# Nanobody variants against a DUF1330 domain-containing protein

Target, a bacterial DUF1330 domain-containing protein: MFYVISRVGTYVLGIQSGRCVVVYALNVFNFIEGQENDYKEYSVKAGKIIYGKGGRVISSGWNPIRELRGDIKRRHMIVVEFPSEQVFQEFLDEAEKDDIHRLRENSTADYIWTLYEPWDMREWVKHSK

Starting nanobody, numbered sequentially along the chain: EVQLVESGGRLVRTGGSLRLSCAASGDTSDVFGVGWFRQAPGKEREVVAEIGWDGGGAWHADFVKGRFTISRDNAKNTVYLQMNSLKPEDTAVYYCAAIGFDFDRGDVPHWGQGTQVTVSS

Structure prediction before any mutation:
Amino acid sequence: MFYVISRVGTYVLGIQSGRCVVVYALNVFNFIEGQENDYKEYSVKAGKIIYGKGGRVISSGWNPIRELRGDIKRRHMIVVEFPSEQVFQEFLDEAEKDDIHRLRENSTADYIWTLYEPWDMREWVKHSK
Amino acid sequence: EVQLVESGGRLVRTGGSLRLSCAASGDTSDVFGVGWFRQAPGKEREVVAEIGWDGGGAWHADFVKGRFTISRDNAKNTVYLQMNSLKPEDTAVYYCAAIGFDFDRGDVPHWGQGTQVTVSS
């Protein structure tokens, strides 16, 4: 049985095998000086939820080396892959229930958090002939 | 501090099967997952599979999907990699490593000695 996943905050069960599309969550932010312990606690708690649901951290970085274009606004970046938007929502719901997002909010500033679809650049460059 | 020890690697024939073990001991309070990695001679180390510390969220790299299965036995604090339909290309040293607190630095997991898997023609 296969269905399209709903985006209205209630999951509609019914997934076509091979149609669940991974999503990428981009996190860029700054630390609030002196609050790093709250972020460390958040990271452990969020990481356990993320990995327990099949998400994974793909990449992380800090301390920008050089501004190649644009202005530096955020000194930290993390990209997290989730198996689907539904799984990302499950993470948000569990994190909200456990009130762990407060640890992130208390320890970070200028936070940008955006969910992206995968971009198949190989096919895009080829013009799908 | 958590310590992970790999075992179970040996010589097998093409098409054969192996089960690798990753035994955890010490302080696991900051561990949120375990990964299996491999490194063949002259190649970069690559991720094979990952699993959440509670046993959920299994993930497998595309080059092993359908052949390898990661799993966890919570009672034994042990993570397994079941390897089926082995190919000569799977020959490598296999490592397990804790996934945890250090991800925002881009640090490579601390590697043990690993366990050698050799797949003969």
């Amino acid at each position: 049985m296969f269905y399209v996943i709903s985006r209205v905050g209630t999951y509609v069960l019914g997934i076509q095998s091979g149609r669940c599309v991974v999503v990428y969550a981009l996190n860029v932010f700054n630390f609030i000086e002196g609050q790093e312990n709250d972020y460390k606690e958040y990271s452990v708690k969020a990481g356990k939820i993320i990995y327990g649901k099949g998400g994974r951290v793909i990449s992380s970085g800090w301390n920008p080396i050089r501004e190649l274009r644009g202005d530096i606004k955020r000194r930290h970046m993390i990209v997290v892959e989730f198996p689907s938007e539904q799984v990302f929502q499950e993470f948000l719901d569990e994190a909200e229930k456990d009130d762990i997002h407060r640890l992130r909010e208390n320890s970070t500033a200028d936070y940008i958090w955006t969910l992206y679809e995968p971009w198949d650049m190989r096919e895009w460059v080829k013009h799908s002939k | 501090e958590v310590q992970l020890v790999e075992s179970g690697g040996r010589l097998v024939r093409t098409g054969g099967s192996l089960r690798l073990s990753c035994a955890a001991s010490g302080d696991t309070s900051d561990v949120f997952g375990v990964g299996w990695f491999r490194q063949a001679p002259g190649k970069e180390r690559e991720v094979v599979a990952e699993i959440g510390w509670d046993g959920g969220g299994a993930w497998h790299a595309d080059f092993v999907k359908g052949r390898f299965t990661i799993s966890r036995d919570n009672a034994k604090n042990t993570v397994y990699l079941q390897m089926n339909s082995l190919k000569p290309e799977d020959t490598a040293v296999y490592y397990c490593a804790a996934i945890g607190f250090d991800f925002d630095r881009g640090d490579v997991p601390h590697w043990g000695q690993g366990t050698q898997v050799t797949v003969s023609s």

All structures and binding changes here come from a computational model assessing predicted interfaces, not from measurement.

## CDR2, CDR3 and the end of a target helix

Step 1. Evaluating G56D, in CDR2. The starting binder cannot be placed reliably on the target, so its Gly56 has no assignable contacts. The variant is predicted to bind far more strongly and becomes the template, the best design so far, on which further changes are made. Asp56 grazes target Gly52, near the end of a helix. So light a contact explains little; replacing a flexible glycine may steady the loop.

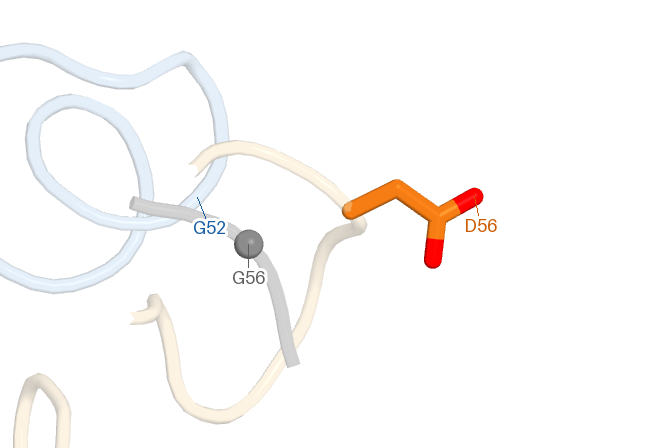
G56D beside target Gly52, with the old side chain gray, the new one orange and target residues blue. In every panel, a dashed line is a polar contact in that particular model; the description keeps to bonds found in a majority of the models.

Step 2. In the template, Gly57 of CDR2 shares a backbone hydrogen bond with target Gly52, and Phe101 of CDR3 rests on target Ser43 and Val57. The G57K/F101S variant, set against the template, is a weaker predicted binder and is dropped. Lys57 lies along target residues 52 to 54, and Ser101 only brushes target Val44. The binder shifts, losing its Phe32 contact with target Lys48 and a backbone hydrogen bond to target Tyr51. Either added bulk or the missing ring could be responsible.

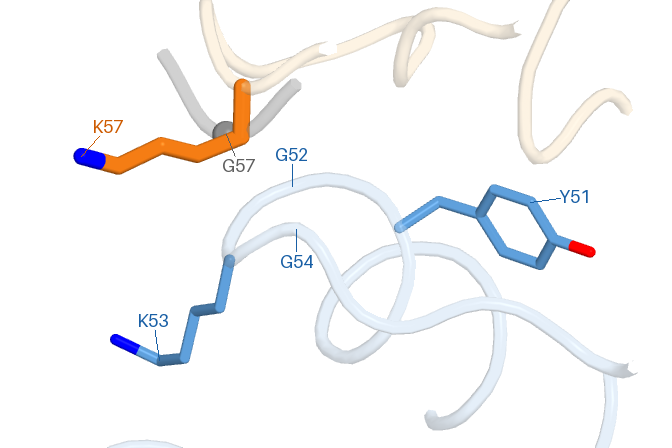
G57K with target Tyr51, Gly52, Lys53 and Gly54.

Step 3. D54R/D56T replaces two CDR2 aspartates that lightly touch target Lys48 and Gly52, respectively. Note: the pair is expected to weaken the complex greatly, so the template stands. No reliable binding position emerges. Arginine near target Lys48 plausibly brings charge repulsion, though Thr56 may contribute.

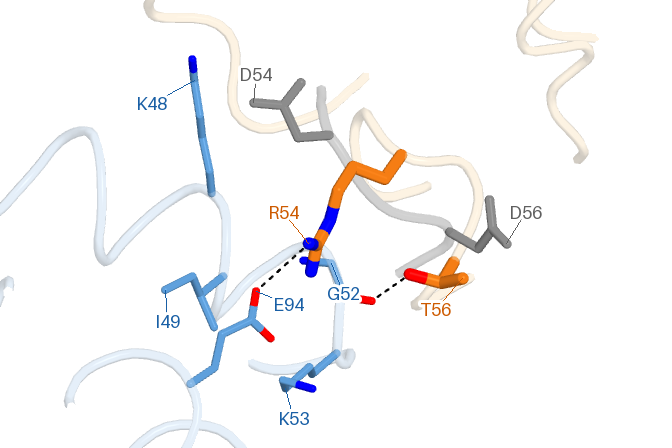
D54R/D56T with target Lys48, Ile49, Gly52, Lys53 and Glu94.

Step 4. The binder is changed by A58T/D107V. Ala58 in CDR2 skims target Gly54, while Asp107 in CDR3 has no consistent partner. What follows for predicted binding is enhancement, and both changes enter the template.

Thr58 still only skims Gly54, but Val107 settles against Val57 on a target strand. The binder repositions: its Asp30 meets target Val44, its Phe101 reaches target Tyr39, and its Asp56 forms a backbone hydrogen bond with target Gly52. Pairing two nonpolar valines is a likely benefit, although neither change is tested alone.

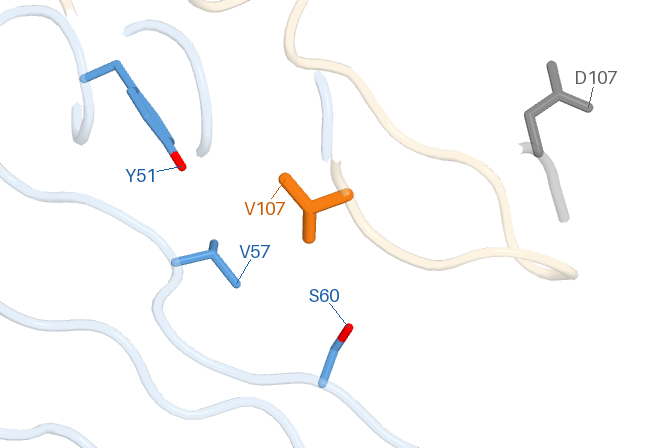
D107V with target Tyr51, Val57 and Ser60, the old binder overlaid on the new pose.

Step 5. Evaluating D56Q, where the binder's Asp56 bonds backbone to backbone with target Gly52. This binder is predicted to bind about as strongly as the template, which is retained. Gln56 keeps only a faint contact with that glycine, suggesting that neither the negative charge nor this hydrogen bond is essential.

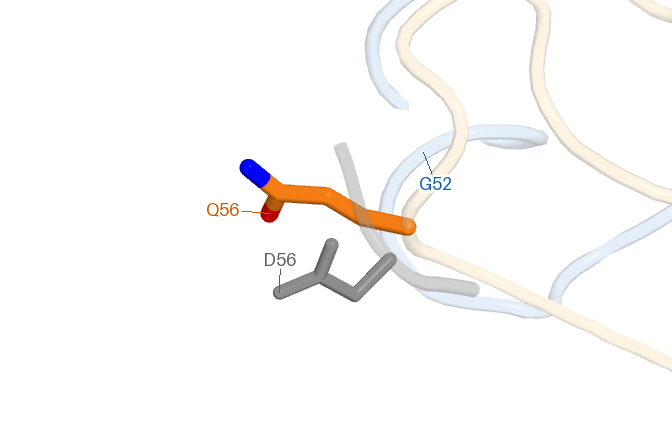
D56Q beside target Gly52.

## CDR1 and the aromatic contacts along the helix

Step 6. Ser29 in CDR1 makes a backbone hydrogen bond to target Lys48. The S29D variant is modelled as a roughly equivalent binder and is not kept. Asp29 makes the same bond, probably because a main-chain contact depends little on the side chain.

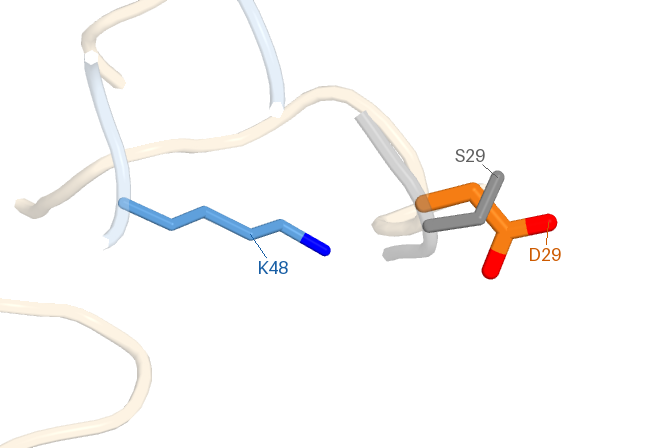
S29D beside target Lys48.

Step 7. D56I/F101L replaces the binder's Asp56, bonded to target Gly52, and Phe101, seated on target Tyr39 and Ser43. Note: this is expected to weaken the complex, and it is set aside. Ile56 merely grazes Gly52, and Leu101 has only glancing contact with target Lys40 and Ser43. Since Gln56 loses the same bond without evident cost, the missing ring is the likelier cause, but a penalty from branched Ile56 remains possible.

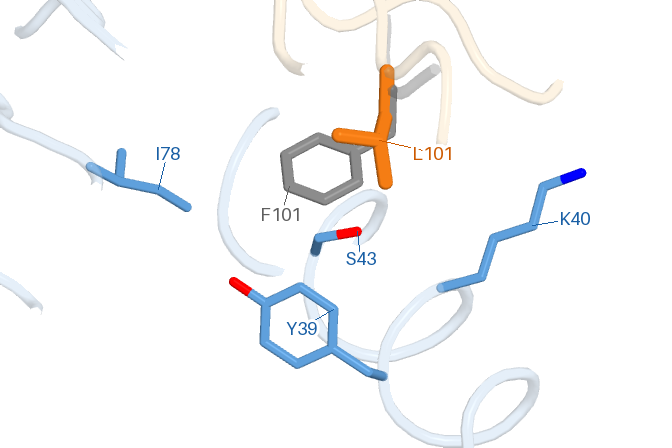
F101L with target Tyr39, Lys40, Ser43 and Ile78.

Step 8. The binder is changed by F32Y/F101W. Phe32 in CDR1 lies over target Gly47 and Tyr51, and Phe101 over target Tyr39 and Ser43. What follows for computed binding is essentially no net effect, so both phenylalanines stay. Tyr32 keeps its partners, adds target Ser43 and Val44, and hydrogen-bonds to the Ser43 backbone; Trp101 covers the same residues as before. This helix face seems to accept larger rings without rewarding them.

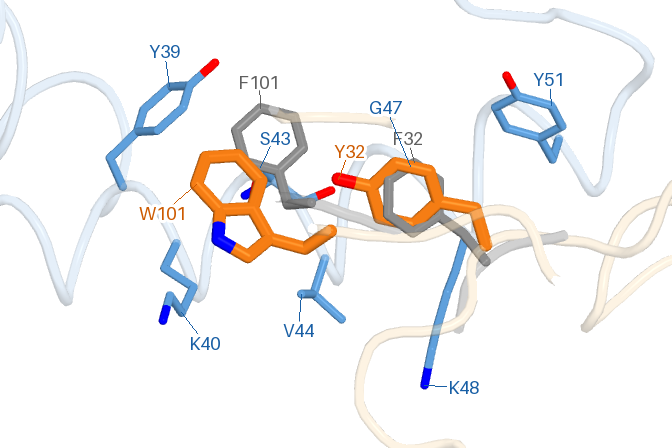
F32Y/F101W with target residues including Tyr39, Ser43, Val44, Gly47 and Tyr51.

## CDR2 around target Lys48 and Gly54

Step 9. Evaluating W53V/D54E, in CDR2. Trp53 has no lasting target contact, and Asp54 just reaches target Lys48 and Gly52. This binder is predicted to bind more strongly than the template and replaces it. Val53 and Glu54 both press against Lys48, and Glu54 forms a salt bridge with it, while the binder's Ser29 loses its bond there. Glutamate's extra methylene probably brings its charge within reach, and valine may suit the lysine's hydrocarbon stem. Their separate shares are unknown.

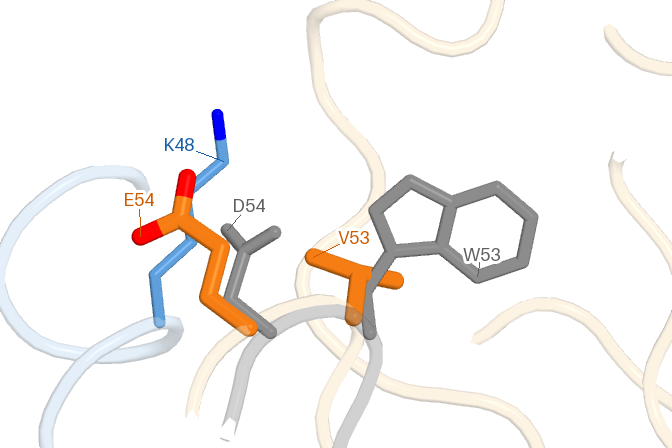
W53V/D54E beside target Lys48.

Step 10. The binder's Thr58 lightly touches Gly54 in a target loop. The T58Q variant, set against the template, is predicted to be about equivalent and is not adopted. Gln58 makes the same marginal contact, so a longer polar side chain apparently finds nothing more to hold.

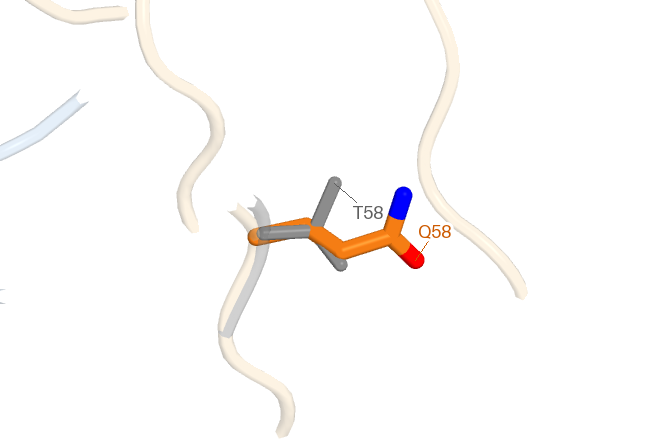
T58Q, with no target residue near enough to draw.

Step 11. T58I alters the same threonine at the edge of target Gly54. Note: it is expected to weaken the complex, and Thr58 stays. Ile58 has no steady partner. The binder's Glu54 loses its packing and salt bridge with target Lys48, and its Asp56 trades the hydrogen bond to target Gly52 for simple packing. A bulky nonpolar residue here may disturb how the rest of CDR2 sits.

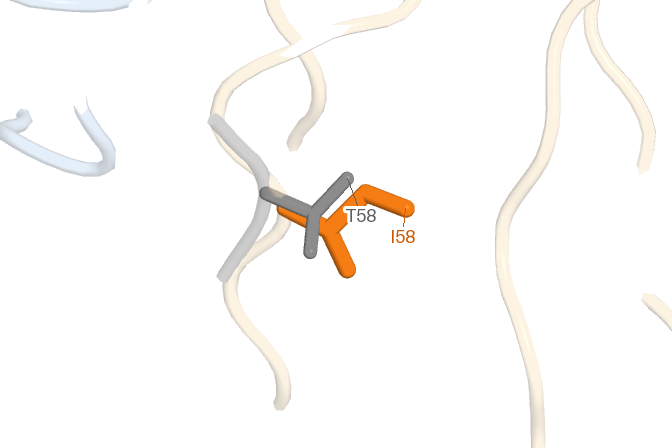
T58I, with no target residue within drawing range.

Step 12. The binder is changed by G33M/E54K. Gly33 in CDR1 brushes target Tyr51, and Glu54 holds the salt bridge to target Lys48. What follows for predicted binding is severe impairment, and the variant, which has no dependable docked position, is discarded. Lys54 would face a like charge, and methionine may not fit where glycine sits; either could suffice.

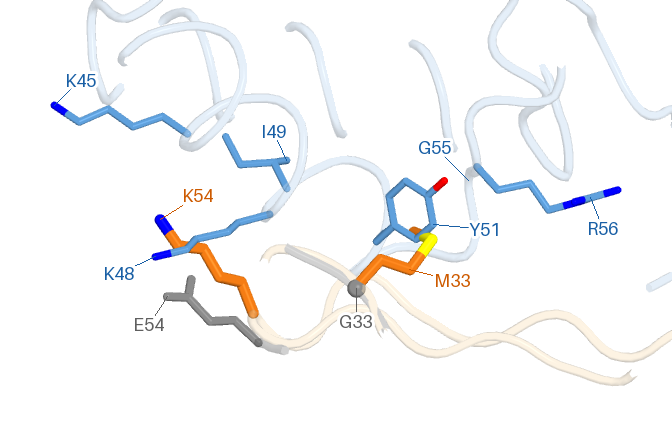
G33M/E54K overlaid on the earlier design's pose, with target residues including Lys48, Tyr51 and Arg56.

## The target strands, Tyr51 and Lys48

Step 13. Evaluating V31Y/W59F. Val31 in CDR1 grazes target Lys48, while Trp59 in CDR2 leans on target Arg56 and hydrogen-bonds to target Glu81. This binder is predicted to bind about as strongly as the template, which is unchanged. Tyr31 remains peripheral. Phe59 keeps the Arg56 contact but lacks the ring NH that bonds to Glu81. A new backbone hydrogen bond from the binder's Val107 to target Ser60 may compensate.

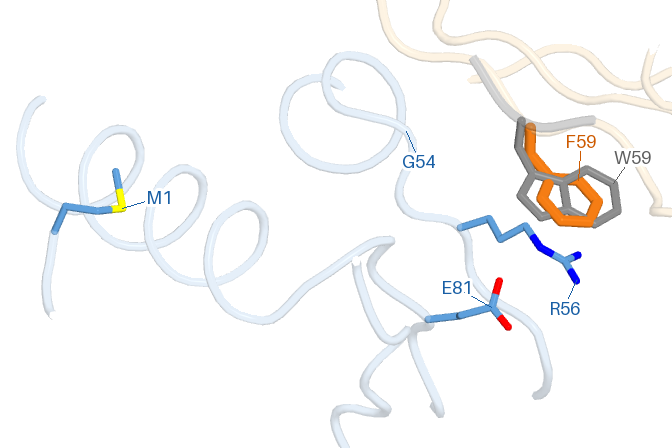
W59F with target Met1, Gly54, Arg56 and Glu81.

Step 14. In CDR3, Ile99 rests on target Tyr51 and Asp104 skims target Trp62. The I99E/D104L variant is computed to be about equal to the template and is not carried forward. Glu99 hardly reaches Tyr51, whereas Leu104 meets target Val57 and makes a backbone hydrogen bond to target Ser60. A loss and a gain may cancel.

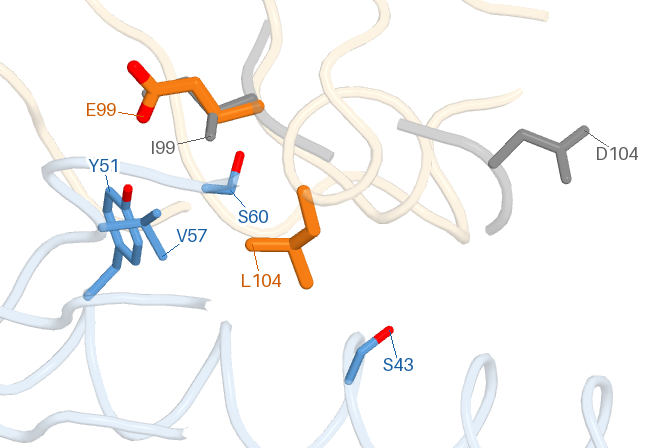
I99E/D104L with target Ser43, Tyr51, Val57 and Ser60, the old binder overlaid on the new pose.

Step 15. G52M replaces the binder's own Gly52, in CDR2, which lightly touches target Tyr51 and Gly52. Note: this single change is expected to weaken the complex greatly, and glycine stays. The variant has no credible placement. The loop probably passes too close to the helix end to accommodate a long side chain.

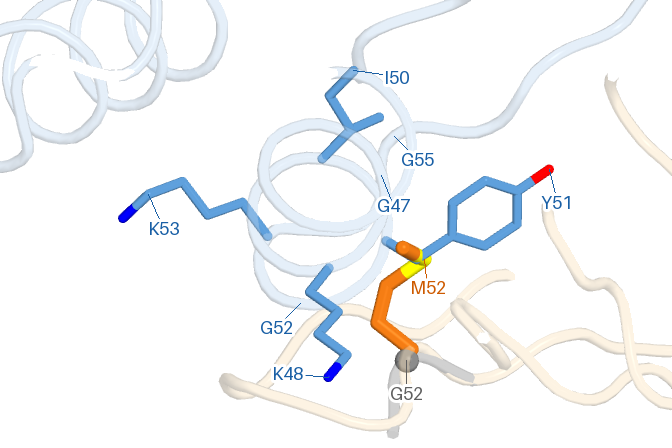
G52M overlaid on the earlier design's pose, with target residues including Lys48, Tyr51 and Gly52.

Step 16. The binder is changed by E50D/G106L. Glu50 in CDR2 lies against target Arg56 in a salt bridge, and Gly106 in CDR3 brushes target Ser60. What follows for modelled binding is a large impairment, so neither is kept.

Asp50 preserves the bridge but now rests on target Tyr51, and Leu106 finds no stable partner. The binder's Ser29 regains its bond to target Lys48, but Val53 loses its packing and Glu54 its bridge there, and the bridge from binder Asp30 to target Lys40 breaks. A shorter acid or a less flexible CDR3 may pull the binder out of alignment.

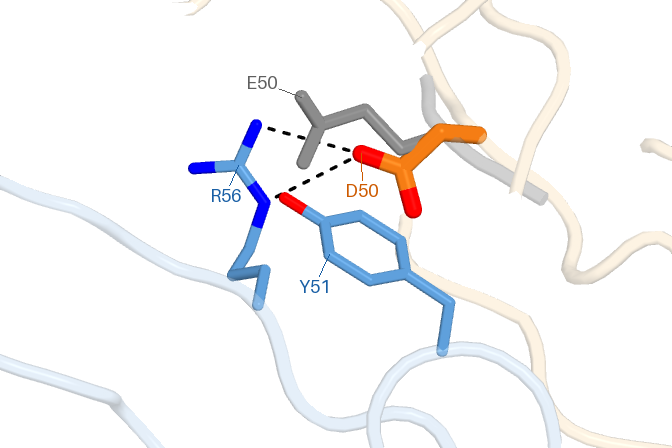
E50D with target Tyr51 and Arg56.

Step 17. Evaluating V53Y/V107T, at the binder valines that sit against target Lys48 and Val57. This binder is predicted to bind more weakly than the template and is dropped. Neither new residue holds a contact. Binder Ser29 again bonds to target Lys48, but Glu54 no longer packs there and Asp30 loses its bridge to target Lys40. Tyrosine may be too large, like the earlier tryptophan, and threonine too polar despite its valine-like shape.

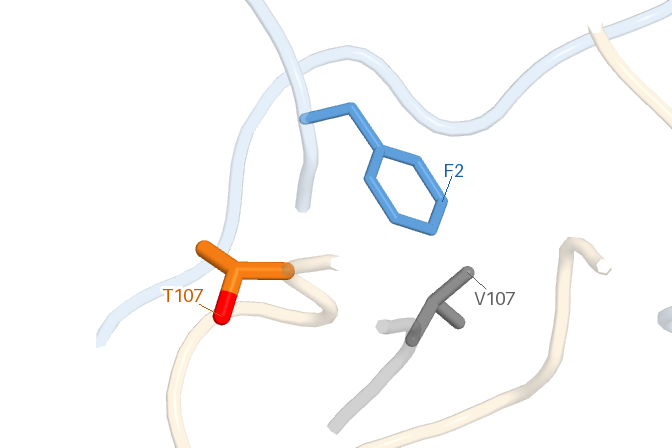
V107T with target Phe2, the old binder overlaid on the new pose.

Step 18. V53E/V107K puts charges in place of the same valines, next to target Lys48 and Val57. The variant, set against the template, is a weaker predicted binder, and the valines stay. Neither replacement engages the target, even though Glu53 might have paired with Lys48. The binder's Ser29 bond returns, but its Asp30 bridge and its Phe32 contact with target Lys48 disappear. Lost nonpolar packing at either site is a plausible cause.

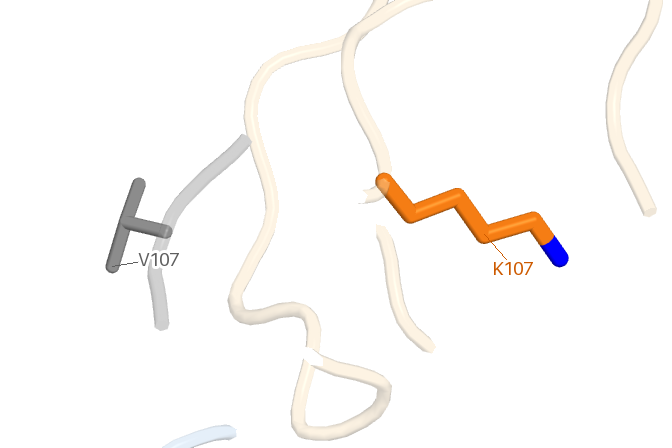
V107K, the old binder overlaid on the new pose, with no target residue near enough to draw.

## The whole interface

The best design is the template from step 9, carrying W53V/D54E/G56D/A58T/D107V. It is predicted to bind far more strongly than the start, and its interface is modelled with moderate confidence.

Final sequence: EVQLVESGGRLVRTGGSLRLSCAASGDTSDVFGVGWFRQAPGKEREVVAEIGVEGDGTWHADFVKGRFTISRDNAKNTVYLQMNSLKPEDTAVYYCAAIGFDFDRGVVPHWGQGTQVTVSS

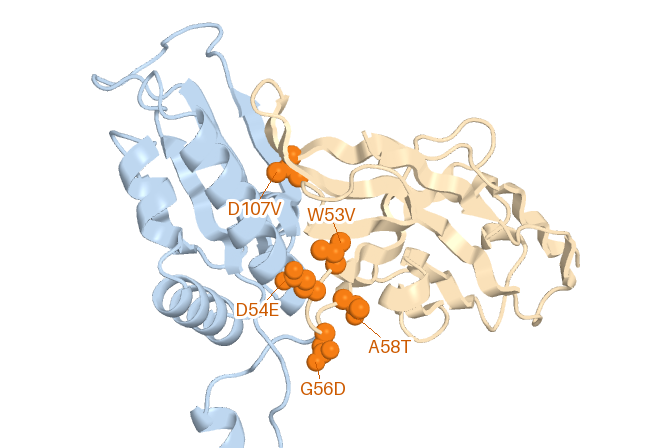
The final complex, target pale blue and binder pale orange, with side chains that differ from the start as orange spheres.

The predictions favor acidic binder residues facing the target's positive charges: Asp30 at Lys40, Glu54 at Lys48 and Glu50 at Arg56. They favor aromatic rings along the helix, with Phe32 over target Gly47, Lys48 and Tyr51, and Phe101 on target Tyr39 and Ser43. Compact nonpolar side chains appear to suit binder positions 53 and 107, although these are only changed in pairs. Binder Trp59 and Ile99 add packing but seem replaceable, and Phe103, on target Phe31 and Glu36, is untested.

Where CDR2 meets the target backbone, the predictions favor glycine at binder positions 52 and 57, aspartate or glutamine at 56, and threonine or glutamine at 58. The clearest things to avoid are methionine at 52 and isoleucine at 58. Paired changes also argue, less directly, against a positive charge at 54, a nonaromatic residue at 101, a shorter acid at 50, and bulk at 33, 57 or 106.